The target is a DUF4160 domain-containing protein from Pseudomonadota.

Target sequence: MHKNLSIPTIHRFANMTIRVNVPDHRPPHVHVVMSDLRDAFVDLATLAMTSRTLRASDITDALIWIEANRAYATQIFTECNP

Starting antibody Fv, with heavy (HC) and light (LC) chains each numbered sequentially: VH: QVQLKQSDAELVKPGASVKISCKASGYTDTDYFMHWVKQKPEQGLDWIGYIYVGRDYTKYNEKFKDKVTLTADKSSSTASMHLNSLTSEDSAVYFCKRLEGAFDYWGQGTTLTVSS VL: DILMTQSHKFMSTSVGDRVSITCKASQDIYTLLAWYQQKPGRSPKVLIYSASTRHTGVPDRFTGSGSGTDFTLTISNVQSEDLTDYFCQQTFPNPYTFGVGTKLELK

The predicted pose of the binder on its target:
Amino acid sequence: MHKNLSIPTIHRFANMTIRVNVPDHRPPHVHVVMSDLRDAFVDLATLAMTSRTLRASDITDALIWIEANRAYATQIFTECNP
Amino acid sequence: QVQLKQSDAELVKPGASVKISCKASGYTDTDYFMHWVKQKPEQGLDWIGYIYVGRDYTKYNEKFKDKVTLTADKSSSTASMHLNSLTSEDSAVYFCKRLEGAFDYWGQGTTLTVSS
Amino acid sequence: DILMTQSHKFMSTSVGDRVSITCKASQDIYTLLAWYQQKPGRSPKVLIYSASTRHTGVPDRFTGSGSGTDFTLTISNVQSEDLTDYFCQQTFPNPYTFGVGTKLELK
Repeated sequence: MHKNLSIPTIHRFANMTIRVNVPDHRPPHVHVVMSDLRDAFVDLATLAMTSRTLRASDITDALIWIEANRAYATQIFTECNP
Repeated sequence: QVQLKQSDAELVKPGASVKISCKASGYTDTDYFMHWVKQKPEQGLDWIGYIYVGRDYTKYNEKFKDKVTLTADKSSSTASMHLNSLTSEDSAVYFCKRLEGAFDYWGQGTTLTVSS
Repeated sequence: DILMTQSHKFMSTSVGDRVSITCKASQDIYTLLAWYQQKPGRSPKVLIYSASTRHTGVPDRFTGSGSGTDFTLTISNVQSEDLTDYFCQQTFPNPYTFGVGTKLELK
């Protein structure tokens, strides 16, 4: 059973996806998940990334997309994680 | 330890162009958003735009798009802001900054004075 | 562009008081708001991001609250070093606009 806002993927590239996890903690953020399952957290207010395994250069297209779609990503995070 | 060091104050004539630079040191990442901010006395702060360092991708506040060009040189860890066709309205302190969640880094500011 | 309004350019307070600085956005910005402190001749420094998250090292007396369009920075137990300028900034994906600032002064 899915909530209306429980769909976890908000964008896809060939080698990575951008997801909103449900449930997830504040502050508002998204996850960038690579095909090989390495991941990064990206804060929606600052665009700072945190990853044990990834550098910003590995996810450049995702960071640019997140900046351009910050309003949409924030809306989805907020609706999924009231 | 991360530092952003900006170029020295500039005194220039109307109609000229100027380049303000921002050199990053102590960073482990080579790719990041570098933002630029204008502060006029008693008028507050204006966001100018950013460059994504590592890939010459820029976004400008529309009010500055015809005034400002942002560039970066990854090999020297230096971002630059080029201002053209200077007028007295361009006199301000200009900051570079990197947003990074728990770490908010600002350059020391570069004072630009446009005077006859 | 999103207009950020700080309704008071100046506010007077005393050391030990509780003061609240307000910021209003012209449209819904969710929680994409930061608060900065700036001392004369210095660069701004972030106090709060995402409306309510304290930046590392910021004293507990600084508290951010609000969402949507109405935001508040509250300083409890005001210290003398807190008597300076405070700005809000929205980080929604349009031009990242600032409020004009509020100067906190000694009563």

Every structure and binding outcome here is a computational prediction, not a measurement.

We begin with HC Y57L in CDR-H2, where the tyrosine rests against target I64. The predicted effect on affinity is beneficial. Leucine keeps that contact, and HC L99 now reaches target A48. An aliphatic side chain seems sufficient beside isoleucine, with no need for a ring or hydroxyl. This variant becomes the template, the best design so far and the basis for further swaps.

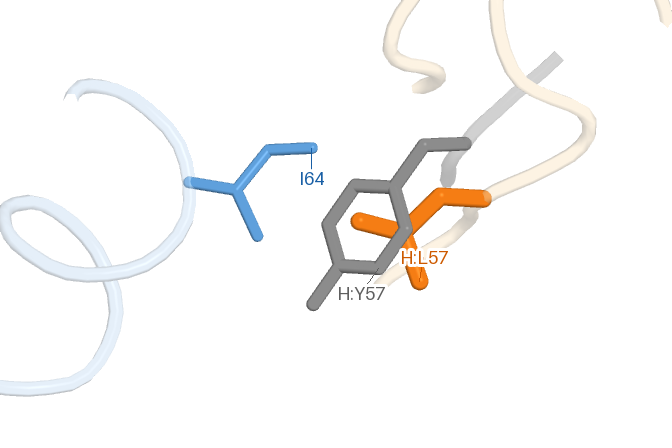
HC Y57L beside target I64, with the old side chain gray, the new one orange and target residues blue. These views use one predicted model apiece and draw its polar contacts as dashes; the text counts only contacts that most of the models share.

The next variant combines HC L57K, LC Y49E and LC Y96R. HC L57 touches target I64, framework residue LC Y49 touches target T46, and LC Y96 in CDR-L3 hydrogen-bonds to target E67 and R70. If the binder takes on these swaps, its engagement is predicted to be severely impaired. No reliable binding pose emerges. Charges on nonpolar contacts and an arginine near target R70 are plausible liabilities, but we cannot separate them.

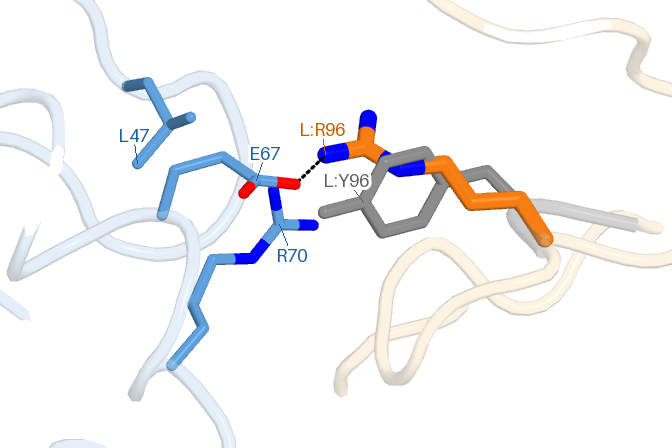
LC Y96R, shown with target L47, E67 and R70.

HC D29Q alters a CDR-H1 aspartate that sits against target A56 and hydrogen-bonds to its backbone. In this variant, predicted recognition of the target is poorer. Glutamine only grazes A56, and the bond is gone. A short carboxylate can accept a hydrogen bond from an exposed backbone NH, and the longer, neutral amide probably fits that geometry less well.

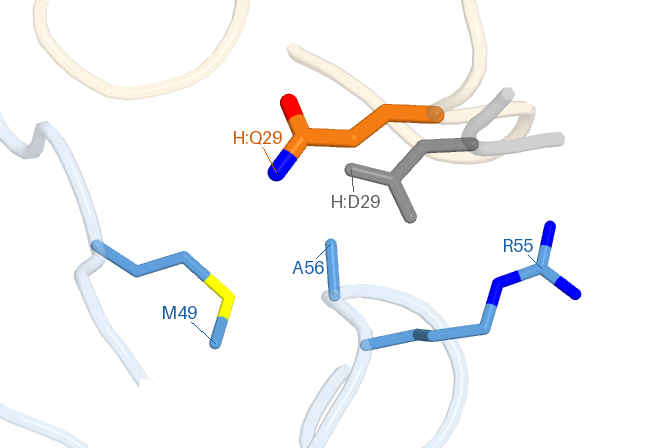
HC D29Q, shown with target M49, R55 and A56.

Now consider HC Y52F with LC T91N and LC P93A. HC Y52 in CDR-H2 lies against target T60 and I64, hydrogen-bonding to T60. In CDR-L3, LC T91 bonds to the backbone of target A45 and, through its own backbone, to target R70; LC P93 has no lasting contact. The prediction: binding improves over the template.

Phenylalanine keeps the packing without the hydrogen bond. Asparagine rests on A45 and retains only the backbone bond to R70, while alanine stays clear of the target. LC F92 loses contact with target T74. The lost hydrogen bonds appear dispensable, but the contacts do not explain the gain or assign it to one swap. All three enter the template.

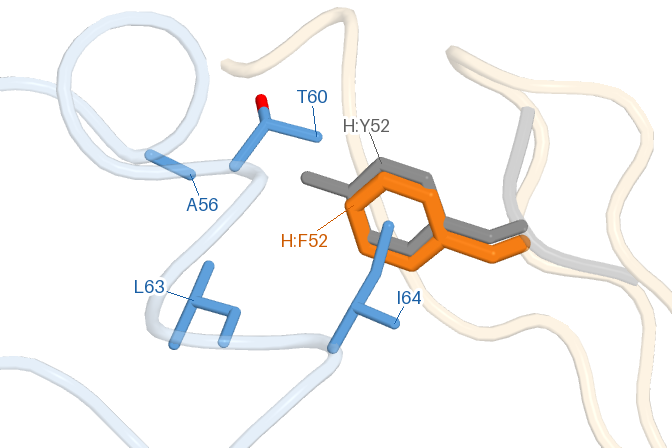
HC Y52F, shown with target A56, T60, L63 and I64.

HC R55Q replaces a CDR-H2 arginine that lies along target T60 and I64 and forms a salt bridge with target D61. The variant's predicted affinity decreases. Glutamine touches only I64. It lacks both arginine's reach and its charge, which likely accounts for the cost.

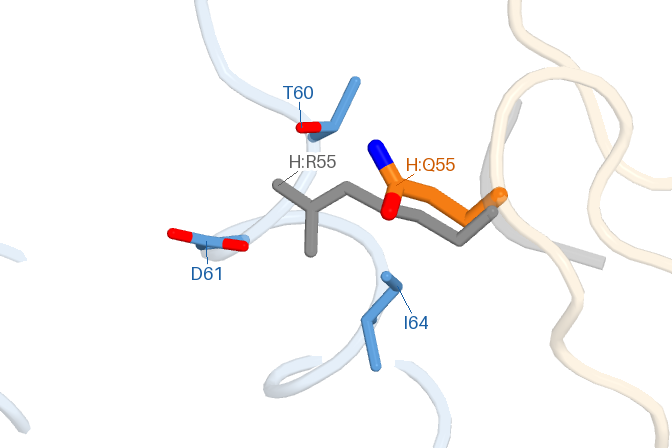
HC R55Q, shown with target T60, D61 and I64.

Next come HC K59A and LC L32H. The CDR-H2 lysine forms a salt bridge with target E67, and the CDR-L1 leucine nestles among target L44, A45, R70 and T74. Following these swaps, modelled binding is sharply reduced. Alanine cannot reach E67. Histidine hydrogen-bonds to T74 but loses R70, while LC F92 regains T74 and LC Y49 loses target D43. Both the missing charge pair and the polar ring could contribute.

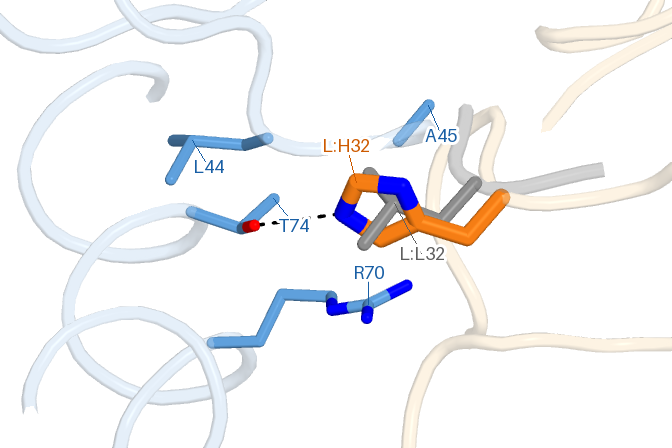
LC L32H, shown with target L44, A45, R70 and T74.

LC N91D and LC Y96T both change CDR-L3. The asparagine contacts target A45 and makes a backbone bond to target R70, and the tyrosine hydrogen-bonds to target E67. The expected effect on affinity is strongly detrimental. The complex has no dependable pose, so we cannot read new contacts. Threonine is probably too short to replace tyrosine, and aspartate adds a charge beside alanine; either could matter.

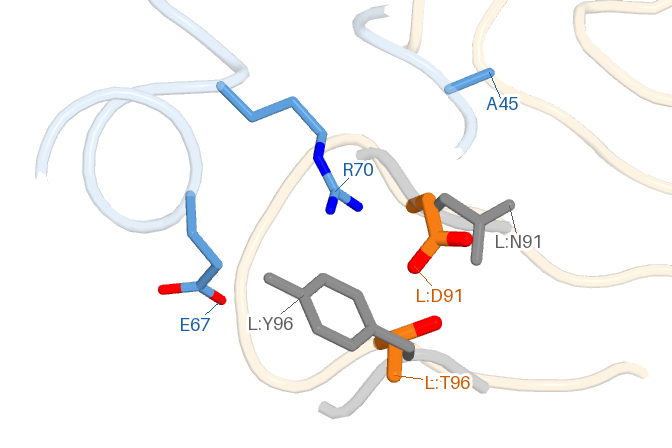
LC N91D and LC Y96T, shown with target A45, E67 and R70.

LC F92Y adds a hydroxyl to the CDR-L3 ring that leans on target A71. If the binder takes on this swap, its engagement is predicted to be roughly preserved. Tyrosine keeps A71, reaches target T74 and hydrogen-bonds to target Q75. The new bond may merely replace bonds to water, bringing little net benefit. The template keeps phenylalanine.

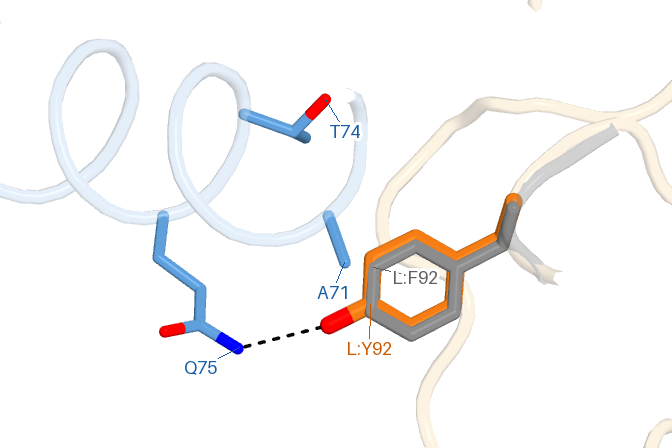
LC F92Y, shown with target A71, T74 and Q75.

HC Y50M and HC R55S come together in CDR-H2. The tyrosine packs against target E67 and hydrogen-bonds to it, while the arginine contacts target T60, D61 and I64. In this variant, computed recognition of the target is much poorer. Methionine touches E67 without the bond, and serine merely brushes I64. LC Y96 gains a bond to target R70, and LC Y49 loses target D43. Leaving the acidic E67 and D61 with weaker partnering is a likely cause, though each swap's share is unknown.

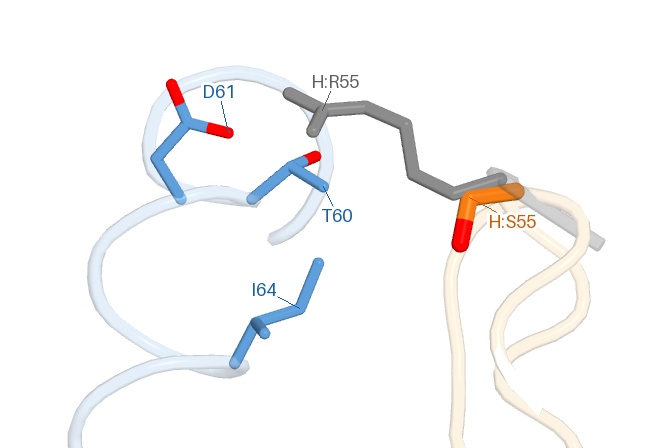
HC R55S, shown with target T60, D61 and I64.

HC L99I changes the CDR-H3 leucine that covers target T46 and A48. The prediction: binding holds about steady versus the template. Isoleucine touches the same residues, suggesting that this patch accepts either branching pattern in a nonpolar side chain of this size. Leucine stays.

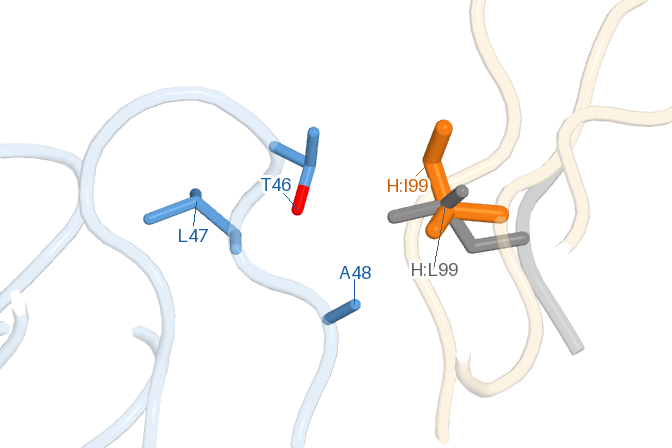
HC L99I, shown with target T46, L47 and A48.

We now take LC N91D alone, at the asparagine that meets target A45 and R70. The variant's predicted affinity decreases steeply. The backbone bond to R70 survives, but the A45 contact goes, and HC L99 loses target A48. Aspartate is nearly the same shape as asparagine, so the likely problem is a charge that is costly to strip of water beside A45. This swap could by itself account for much of the earlier loss alongside LC Y96T.

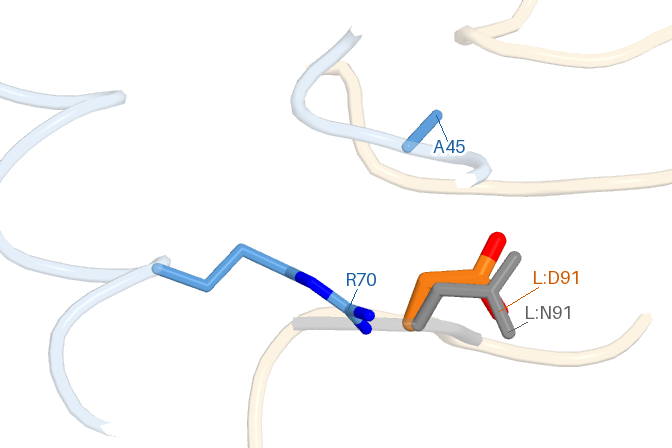
LC N91D, shown with target A45 and R70.

LC L32H also returns alone, replacing the leucine among target L44, A45, R70 and T74. Following this swap, predicted binding is reduced. Histidine keeps those neighbours, adds target P28 and hydrogen-bonds to T74, while LC Y30 loses target Q75. Despite its added contacts, a flat polar ring probably suits this partly nonpolar site less well than leucine. The loss is smaller than with HC K59A included, which suggests that the lysine's salt bridge matters too.

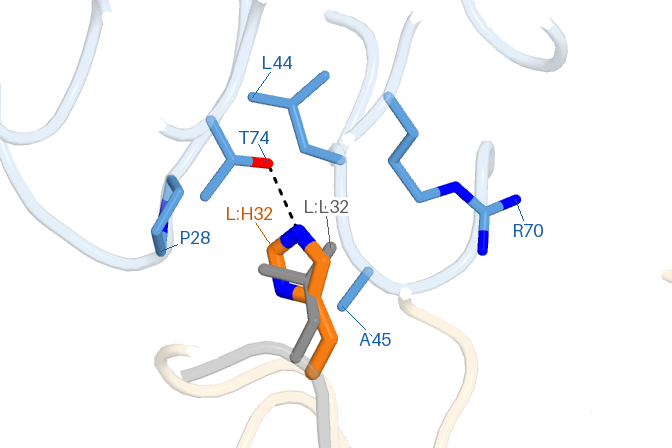
LC L32H, shown with target P28, L44, A45, R70 and T74.

HC F52K puts lysine in place of the ring lying on target T60 and I64. The predicted effect on affinity is strongly detrimental. Lysine retains only I64. HC D31 settles against T60, but HC D29 loses its packing with target A56, and HC L99 loses target A48. This helix face seems to need a broad, uncharged surface, which tyrosine and phenylalanine both supply.

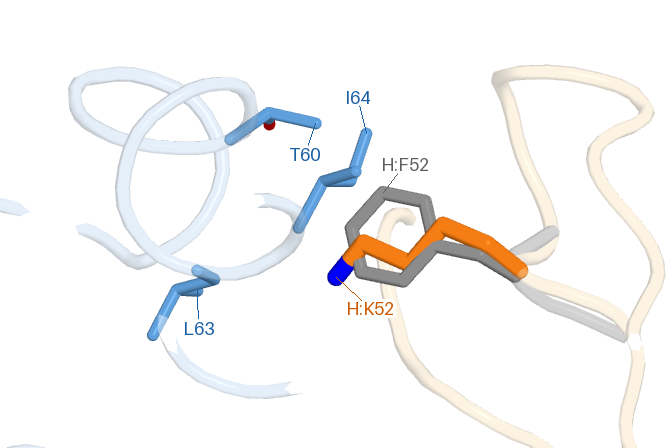
HC F52K, shown with target T60, L63 and I64.

LC Y49R changes the framework tyrosine that touches target D43 and T46. If the binder takes on this swap, its engagement will likely be impaired. Arginine keeps T46 but loses D43, forming no salt bridge with it. The ring's packing appears more useful than an opposite charge that is merely nearby.

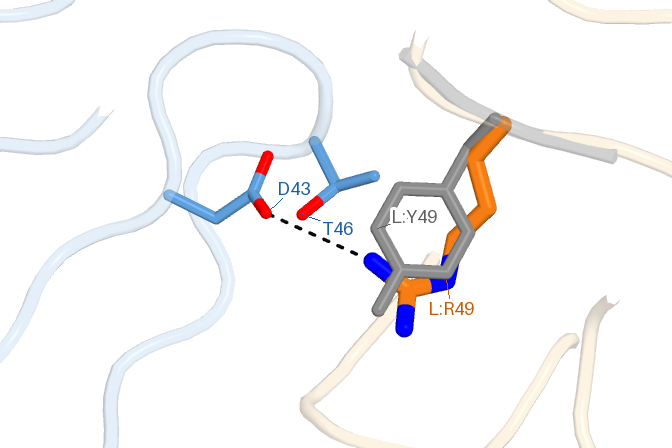
LC Y49R, shown with target D43 and T46.

Another variant combines HC D31G, HC F52D and LC S50P. HC D31 in CDR-H1 touches target S57 and hydrogen-bonds to target T60, and HC F52 covers target T60 and I64. LC S50 in CDR-L2 skims target P27, P28, D43 and A45. Predicted recognition of the target is far poorer, and no trustworthy pose is found. A charge at HC position 52 is a reasonable suspect, given the lysine result, but glycine removes a bonding side chain and proline may distort its loop.

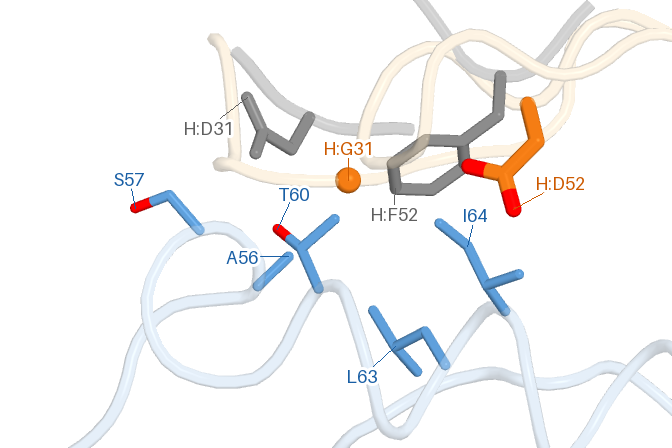
HC D31G and HC F52D, with the variant laid onto the earlier design's pose beside target A56, S57, T60, L63 and I64.

LC T53P is paired with LC N94A. The CDR-L2 threonine only just reaches target P27, and the CDR-L3 asparagine has no persistent contact. The prediction: binding improves over the template. Proline packs against P27, while alanine remains off the target. LC F92 regains target T74, and LC Y96 adds a hydrogen bond to target R70. Ring-to-ring packing may help, as may a better-seated CDR-L3, but neither swap is tested alone. Both join the template.

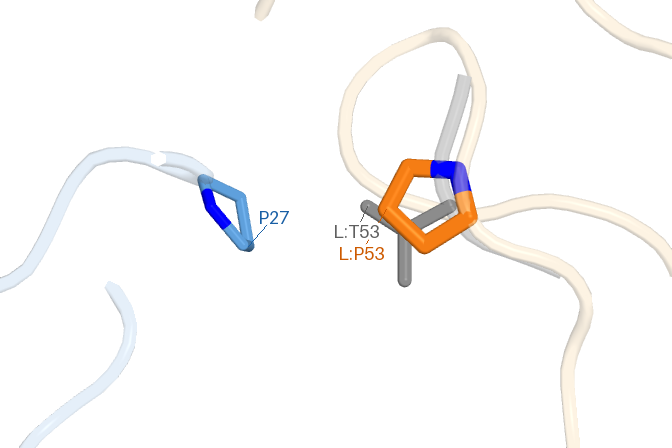
LC T53P, shown with target P27.

Consider HC R55K with HC D56G in CDR-H2. The arginine lies along target T60 and I64 and pairs with target D61, whereas the aspartate makes no stable contact. The variant's computed affinity decreases. Lysine keeps the packing and the salt bridge, and glycine touches nothing on the target. Elsewhere, HC D31 loses its bond to T60 and LC Y96 its bond to target R70. Local contacts do not explain the loss; lysine may be a less effective partner, or glycine may loosen the loop. Neither is kept.

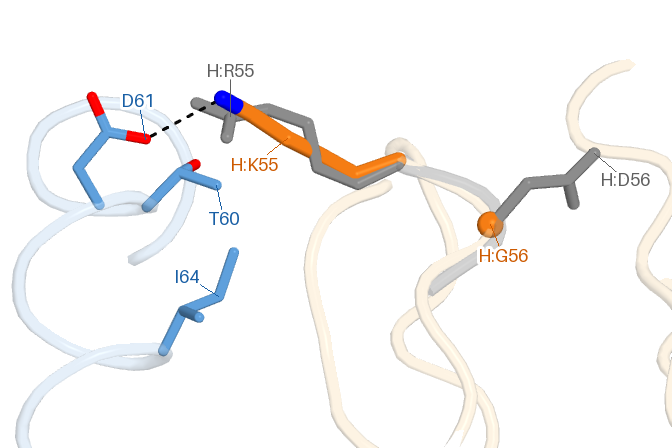
HC R55K and HC D56G, shown with target T60, D61 and I64.

The best design overall carries HC Y52F and Y57L with LC T53P, T91N, P93A and N94A. It is predicted to bind far better than the starting design, with a confidently modelled interface.

Final sequence: VH: QVQLKQSDAELVKPGASVKISCKASGYTDTDYFMHWVKQKPEQGLDWIGYIFVGRDLTKYNEKFKDKVTLTADKSSSTASMHLNSLTSEDSAVYFCKRLEGAFDYWGQGTTLTVSS VL: DILMTQSHKFMSTSVGDRVSITCKASQDIYTLLAWYQQKPGRSPKVLIYSASPRHTGVPDRFTGSGSGTDFTLTISNVQSEDLTDYFCQQNFAAPYTFGVGTKLELK

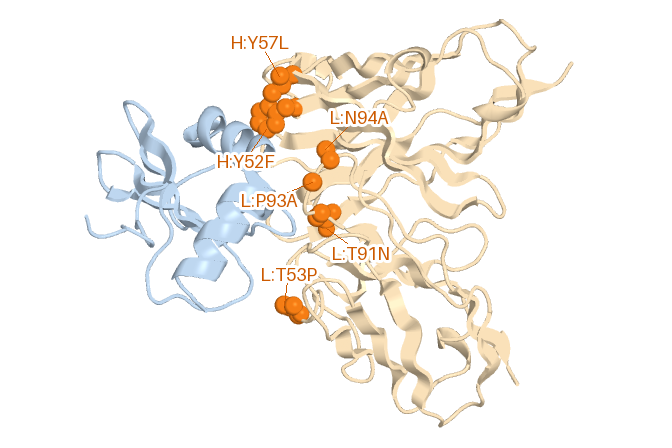
The whole final complex, with the target pale blue, the binder pale orange and side chains that differ from the start as orange spheres.

For this target, the predictions favor uncharged packing with precisely placed polar partners. Target T60 and I64 suit an aromatic ring at HC 52, and I64 a leucine at HC 57. Target D61 is best served by HC R55, and the backbone of target A56 by the short HC D29. Target E67 draws on HC K59, HC Y50 and LC Y96, the last also bonding to target R70, although these residues are only ever changed in combinations.

Around target L44 to A48, the predictions favor leucine at LC 32, a small neutral residue at LC 91, tyrosine at LC 49, and leucine or isoleucine at HC 99. Either phenylalanine or tyrosine at LC 92 suits target A71, and proline at LC 53 may help beside target P27. HC F33 and LC Y30 also line the interface but remain untested. The predictions argue against charges at HC 52, LC 49 and LC 91, against removing the partners of target D61 and E67, and against giving up a good nonpolar fit just to add a hydrogen bond.